Client: My target is a symmetrical bis(5'-nucleosyl)-tetraphosphatase from Bacillota, with this sequence: MNINNYEYVKITEITGDIIVDIKNFLLENDKSKTLKHVIDVANTNSKIAKKYGLDENICIISAYLHDISTVIQPNDMLNYMYENNLFIDEAERKHSFLLHQRISRLIVKDFLGIDDELILSAIECHTTLKQNPSKYDMALFIADKISWDQEGVPPFYDIVIENLSISLEKACLSYINYIIDNNMILYPHSWIIEGKEYLNKELNIRQSK

The starting design is a 70-residue minibinder: MIEIEDLLSEEELEEIEERYERNREKYPEGENAKAKVMASLLGPDFATWYDYSLEEVIDAVADYLRRKRR

Predicted complex (target, then binder):
Amino acid sequence: MNINNYEYVKITEITGDIIVDIKNFLLENDKSKTLKHVIDVANTNSKIAKKYGLDENICIISAYLHDISTVIQPNDMLNYMYENNLFIDEAERKHSFLLHQRISRLIVKDFLGIDDELILSAIECHTTLKQNPSKYDMALFIADKISWDQEGVPPFYDIVIENLSISLEKACLSYINYIIDNNMILYPHSWIIEGKEYLNKELNIRQSK
Amino acid sequence: MIEIEDLLSEEELEEIEERYERNREKYPEGENAKAKVMASLLGPDFATWYDYSLEEVIDAVADYLRRKRR
Repeated sequence: MNINNYEYVKITEITGDIIVDIKNFLLENDKSKTLKHVIDVANTNSKIAKKYGLDENICIISAYLHDISTVIQPNDMLNYMYENNLFIDEAERKHSFLLHQRISRLIVKDFLGIDDELILSAIECHTTLKQNPSKYDMALFIADKISWDQEGVPPFYDIVIENLSISLEKACLSYINYIIDNNMILYPHSWIIEGKEYLNKELNIRQSK
Repeated sequence: MIEIEDLLSEEELEEIEERYERNREKYPEGENAKAKVMASLLGPDFATWYDYSLEEVIDAVADYLRRKRR
């Protein structure tokens, strides 16, 4: 995705220091609340990385970058998908907000030149998860959901934290079950459905041994 | 104040209101309580990605509901 095609996006210098570059980019584009959020997610994902023996740098960078698409207008995300003949999930068609995770991946790859699939995959599914998720996919997914930028804690916080003490898979599933059971999904993305089914099968195999 | 129609289609707004009405007895009474619930049904990521607080989205939904009554 070539963000130079969007005149309303203010392009900033890419120095090679990814954390400095994203901070400057978000601030120049008037995304200070998004910057605060991704910093909080990075702190949370770093703690998850320590607990589960993951590469902290991958977790921090993916967190800083995961919402970079906030600079793109929602209708332009949908138009980009059509113009490039990219698959559009029915949920994404009805609720174009859901495209932001895939658009963020494209910007990180094409504008920032990052090819690390651990980073790209985690960003691509940070809202919906997906089937067969990596530990980095699950870590960012959880870190994003529990890094609440509102007063108090999210309603699912306690159940997610309890399950996070057990495994990344149980934490993800507890969140997904919570939002399904409480009708908090406007349009179900195929990836969250597939992710739920995958995690159920994976955890049932472990318990049946 | 943001206008919620810049963030959500009429179809999306109708869907979240319908979900609220189906479960109305579970929620506190009042117009602001309705707007809070409708905003929360969008999930935790929605407001943040737009660079808004949840409160800003709630206020936008409340304004939409007031305008719809007129």

How does it sit?

Consultant: The structures and outcomes here are all computed predictions, untested by experiment. On the binder's third helix, Trp49 nestles among target residues including Asp67, Ser69, Thr70, Phe97 and His100, while Phe46 rests against target His95 and Phe97. In the following loop, binder Asp51 hydrogen-bonds to the target backbone from Ser32 to Thr34. The binder's first helix lies against target Leu186.

Client: Taking that as the baseline, what do the binder substitutions Leu8Pro and Glu12Leu do in the first round?

Consultant: Together they are predicted to diminish binding sharply. Binder Leu12 still touches target His95 but loses the glutamate's hydrogen bond to it, and binder positions 12 and 15 both leave target Leu186. Proline may also distort the binder's loop, so either substitution could be responsible.

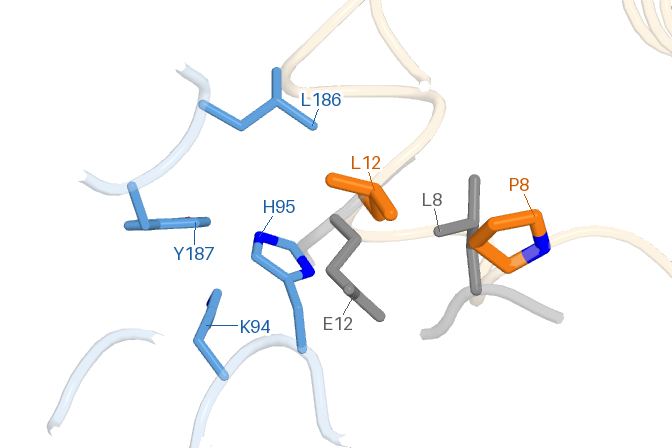
Glu12Leu and Leu8Pro near target His95 and Leu186, with old side chains gray, new ones orange and target residues blue. Dashes in these pictures mark polar contacts in a single prediction; the description keeps to bonds found in a majority of the models.

Client: What about Asp51Tyr?

Consultant: It is predicted to diminish binding greatly, and the binder can no longer be placed reliably. A bulky ring probably cannot replace a carboxylate that accepts hydrogen bonds from the target backbone.

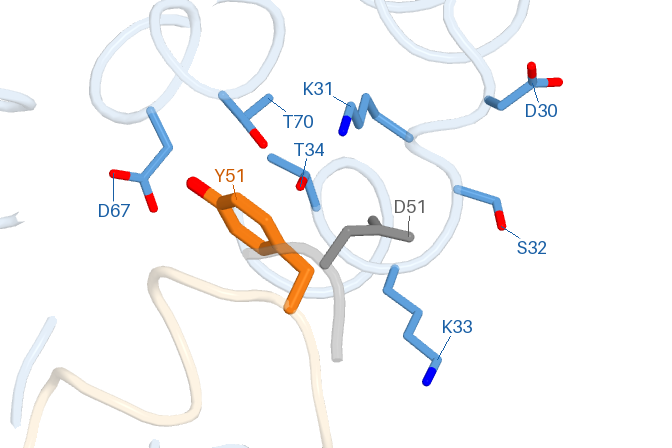
Asp51Tyr beside target Lys31, Ser32, Lys33 and Thr34.

Client: And Asp51Glu?

Consultant: This substitution is predicted to boost binding, and it enters the baseline. Glutamate keeps the hydrogen bonds to target Ser32, Lys33 and Thr34. Elsewhere, binder Leu41 meets target Met184 and binder Thr48 meets target Lys33, though salt bridges to target Lys33 and Lys145 disappear. The longer side chain may preserve the anchor while letting the binder settle differently.

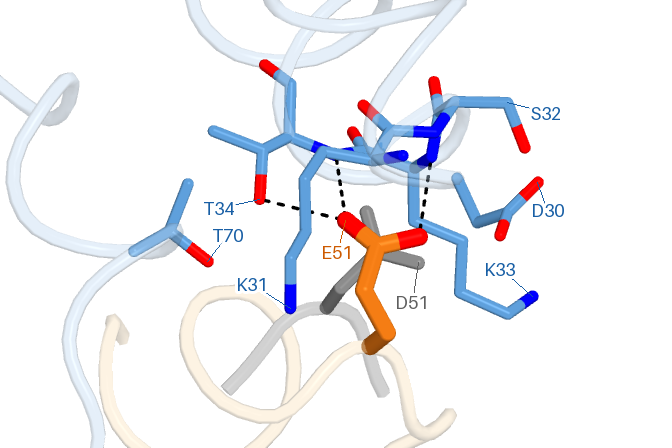
Asp51Glu with the target stretch from Asp30 to Thr34.

Client: How do Phe46Gln and Leu54Phe fare?

Consultant: The pair is predicted to diminish binding. Binder Gln46 stays against target Phe97 but trades packing against target His95 for a hydrogen bond. Binder Phe54 touches target Gln150, as leucine did. Losing the ring at 46 is a plausible cause, though this round doesn't isolate it.

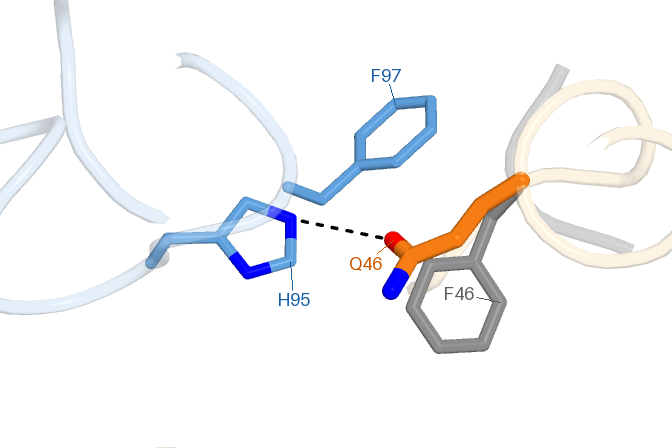
Phe46Gln beside target His95 and Phe97.

Client: What happens with Trp49Asp?

Consultant: Binding is predicted to diminish steeply. Aspartate hydrogen-bonds to target His100 but gives up tryptophan's contacts with target Ser69, Thr70, Pro74 and Met77. It also brings negative charge near target Asp67 and Asp144, so the pocket is probably both underfilled and repulsive.

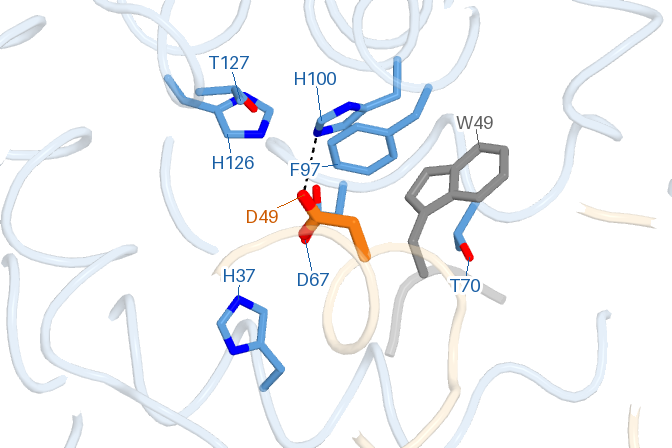
Trp49Asp among target Asp67, Thr70, Phe97 and His100.

Client: Suppose Arg19Val accompanies Trp49Asp?

Consultant: That too is predicted to diminish binding severely. Binder Asp49 faces the same acidic neighbors, while Val19 only grazes target Leu186 and loses arginine's hydrogen bonds to the target backbone there. Since Trp49Asp is so damaging alone, valine's own cost is unclear.

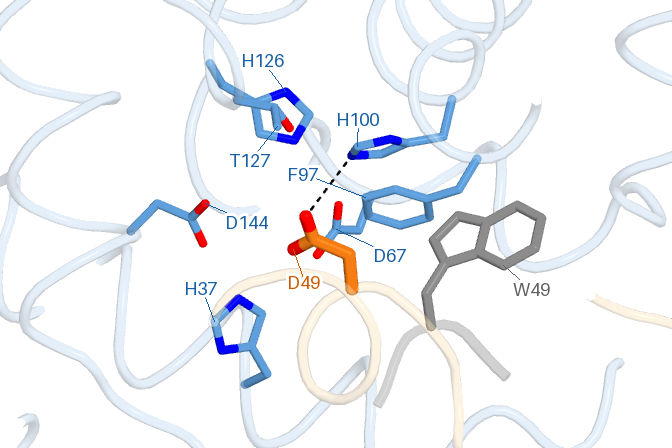
Trp49Asp with target Asp67, Phe97, His100 and Asp144.

Client: What does Leu8Asn do?

Consultant: It is predicted to diminish binding by a wide margin. Both side chains merely brush target His95, so direct contacts don't explain it. However, the binder shifts, and its Glu15 and Arg19 stop packing against target Leu186. Leucine may help position the binder's first helix.

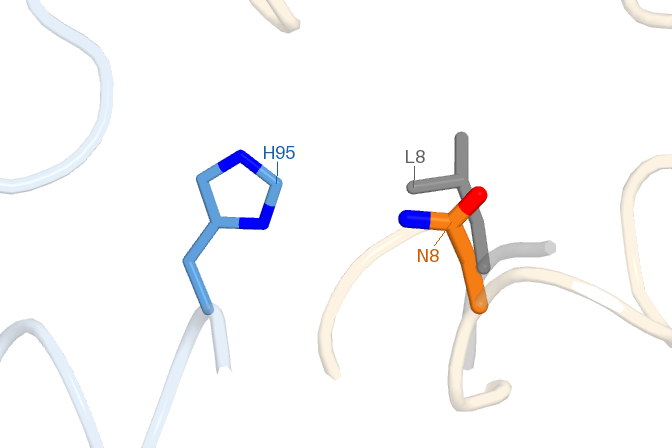
Leu8Asn near target His95.

Client: How does Trp49Tyr compare with the baseline?

Consultant: Predicted binding is essentially unchanged, so the baseline keeps tryptophan. Tyrosine no longer reaches target Pro74 or Met77, but holds the rest of the pocket and adds hydrogen bonds to the backbone of target Ser69 and Thr70. Those gains may offset the smaller ring.

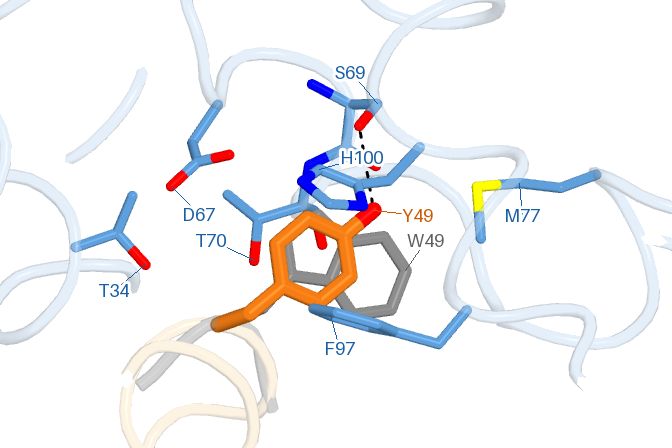
Trp49Tyr among target Ser69, Thr70, Met77 and Phe97.

Client: And Glu12Trp?

Consultant: Here binding is predicted to diminish sharply. Tryptophan adds contact with target Leu186 and Tyr187, but binder Glu15 loses its hold on those same residues, and the hydrogen bond to target His95 goes. The large ring seems to displace its neighbor, a reminder that new contacts can come at the expense of old ones.

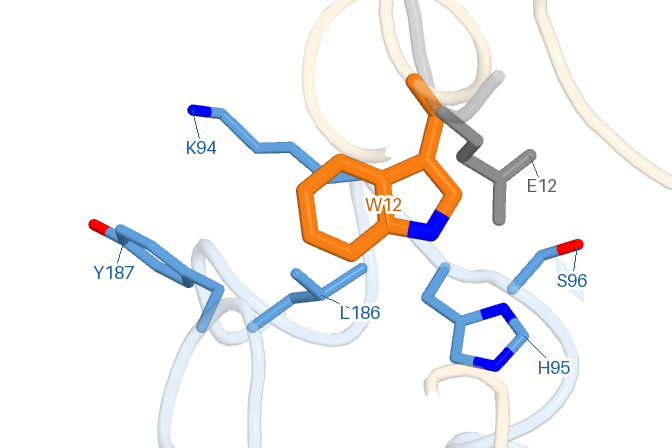
Glu12Trp with target Lys94, His95, Leu186 and Tyr187.

Client: What comes of Leu8Ser with Glu51Gln?

Consultant: They are predicted to diminish binding greatly, leaving no trustworthy arrangement from which to read contacts. Glutamine removes the charge facing the target backbone at Ser32 to Thr34, and serine removes a leucine that may support the binder's own structure. Either could matter.

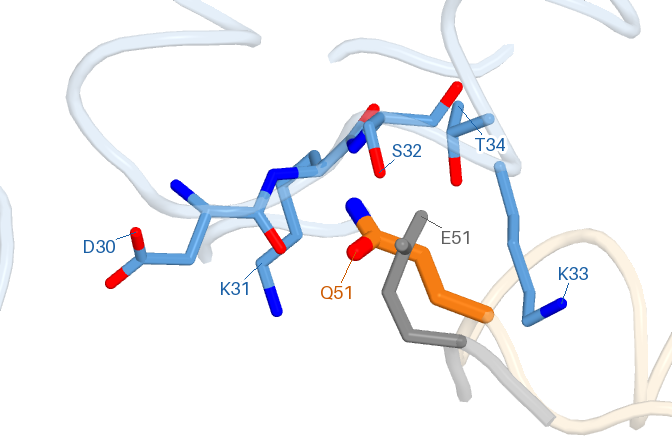
Glu51Gln, overlaid on the baseline's pose, near target Ser32, Lys33 and Thr34.

Client: What about Phe46Leu?

Consultant: This substitution is predicted to diminish binding. Leucine keeps contact with target Phe97 but loses target His95. As with glutamine, the result suggests that a broad aromatic face suits the space between these target rings.

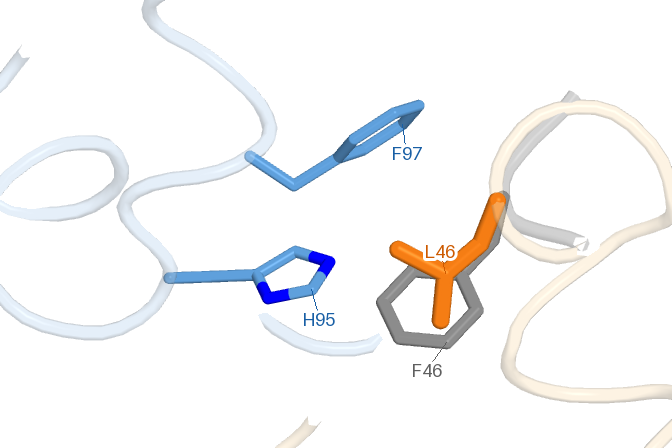
Phe46Leu next to target His95 and Phe97.

Client: How does a round combining Glu12Ala and Trp49Tyr turn out?

Consultant: The combination is predicted to boost binding, and both join Glu51 in the baseline. Binder Tyr49 repeats its earlier contacts, while Ala12 gives up the hydrogen bond to target His95 and hardly meets the target. Binder Glu11 gains a salt bridge to target Arg93, and binder Leu41 forms a backbone-to-backbone hydrogen bond with target Leu186. Tyrosine alone was neutral, which points to alanine or the pairing. A small residue at 12 may allow a closer fit than leucine or tryptophan does.

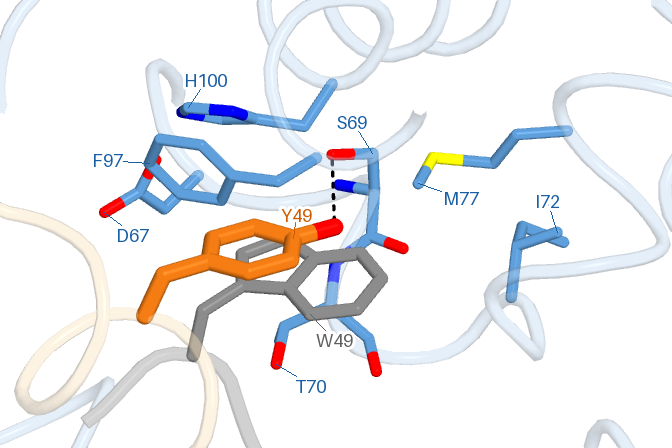
Trp49Tyr with target Asp67, Ser69, Thr70, Phe97 and His100.

Client: From that baseline, what does Asp45Phe do?

Consultant: It is predicted to diminish binding. The ring finds target His37, Trp148 and Asp149 and removes a negative charge near target Asp144. But the salt bridge to target Lys145 is lost, as is binder Leu41's backbone bond to target Leu186. The new packing apparently fails to repay those losses.

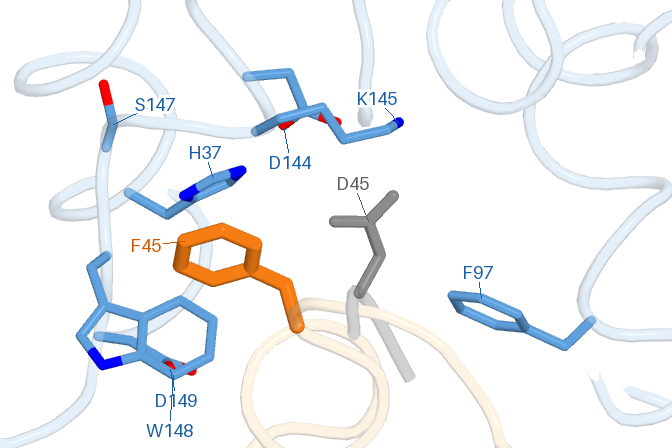
Asp45Phe among target His37, Asp144, Lys145, Trp148 and Asp149.

Client: And Ile16Trp with Glu51Thr?

Consultant: Binding is predicted to diminish steeply. Binder Trp16 rests on target Leu186, as isoleucine did. Binder Thr51 touches target Lys33 and Thr34 but makes none of glutamate's hydrogen bonds. That loss is the likelier explanation, although the bulk at 16 may contribute.

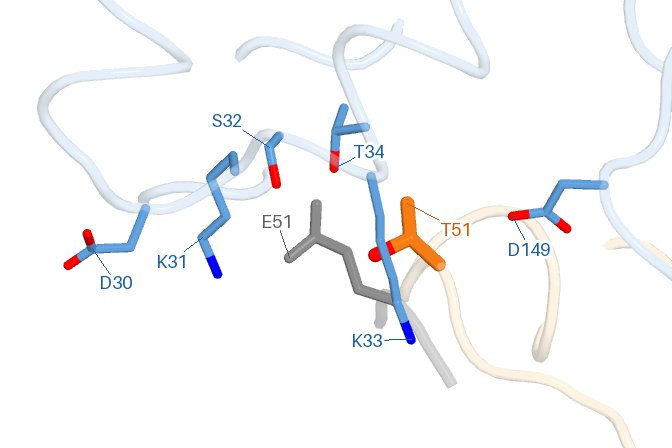
Glu51Thr beside target Ser32, Lys33 and Thr34.

Client: What follows from Tyr49Phe and Leu54Glu?

Consultant: They are predicted to leave binding about level, and neither is kept. Binder Phe49 retains the ring's packing without the hydroxyl's hydrogen bonds. Binder Glu54 keeps its backbone bond to target Gln150 and also touches target Trp148. Unless the substitutions offset each other, the ring matters more than its hydroxyl.

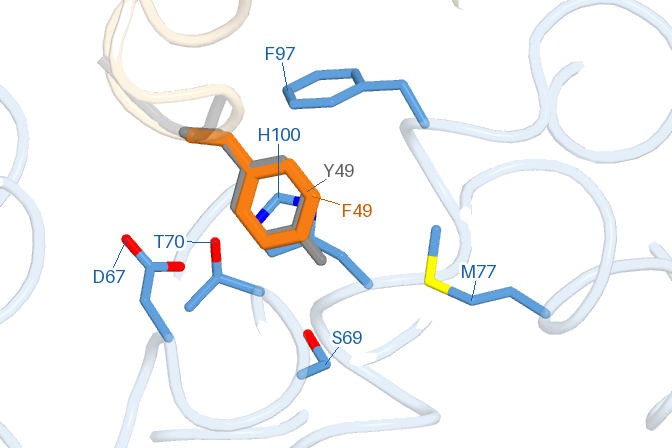
Tyr49Phe among target Ser69, Thr70, Phe97 and His100.

Client: How about Glu11Asp?

Consultant: Predicted binding holds steady, so the baseline stands. The shorter side chain loses the salt bridge to target Arg93, while contact with target Lys94 and the backbone's bond to target Tyr187 persist. That salt bridge therefore appears dispensable.

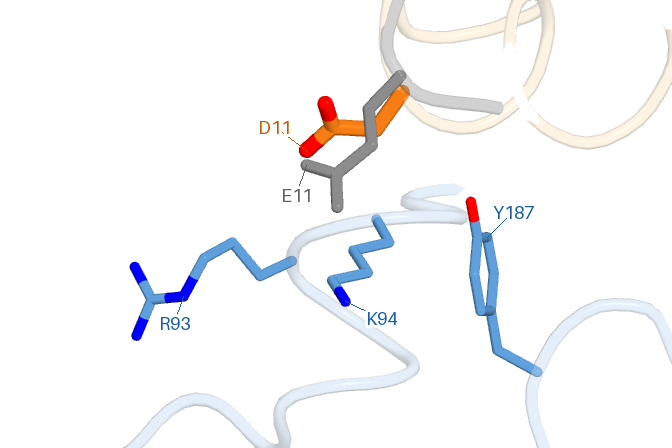
Glu11Asp with target Arg93, Lys94 and Tyr187.

Client: And Ser53Leu?

Consultant: It is predicted to diminish binding severely, with no dependable placement of the binder. Serine only skims target Gln150, so its contacts offer little explanation. It may instead help shape the binder loop carrying Glu51.

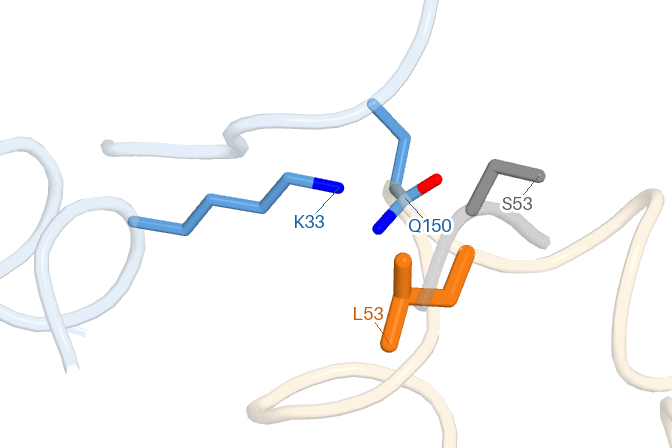
Ser53Leu, overlaid on the baseline's pose, near target Lys33 and Gln150.

Client: Which design comes out best overall?

Consultant: The one carrying Glu12Ala, Trp49Tyr and Asp51Glu. Together these are predicted to boost binding greatly over the start, with a confidently modelled interface. Its sequence is: MIEIEDLLSEEALEEIEERYERNREKYPEGENAKAKVMASLLGPDFATYYEYSLEEVIDAVADYLRRKRR

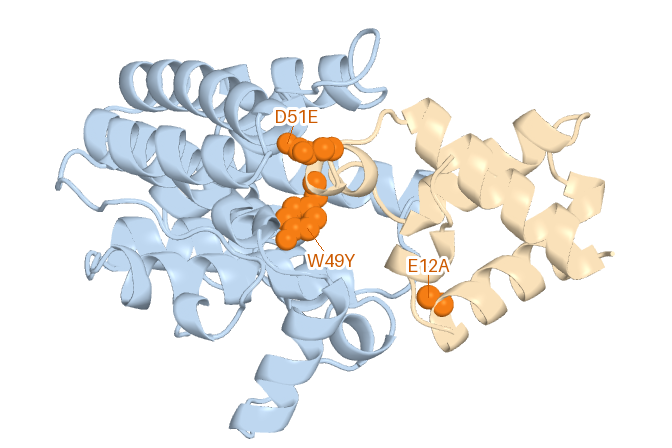
The whole final complex, with the target pale blue, the binder pale orange and the side chains changed by Glu12Ala, Trp49Tyr and Asp51Glu as orange spheres.

Client: So what does this target want from a binder?

Consultant: The predictions favor an aromatic ring at binder position 49, filling the pocket by target Phe97 and His100, and a carboxylate at 51, preferably glutamate, facing the target backbone around Lys33 and Thr34. They also favor binder Phe46 against target His95 and Phe97, and binder Asp45 near target Lys145. Alanine suits binder position 12, at least alongside Tyr49, with binder Glu15, Ile16, Arg19 and Leu41 gathered around target Leu186.

On the binder, they argue against an acid at 49, bulk at 12, an uncharged residue at 51 and losing the ring at 46. They also favor keeping its Leu8 and Ser53, loop residues that seem to matter despite scarcely touching the target.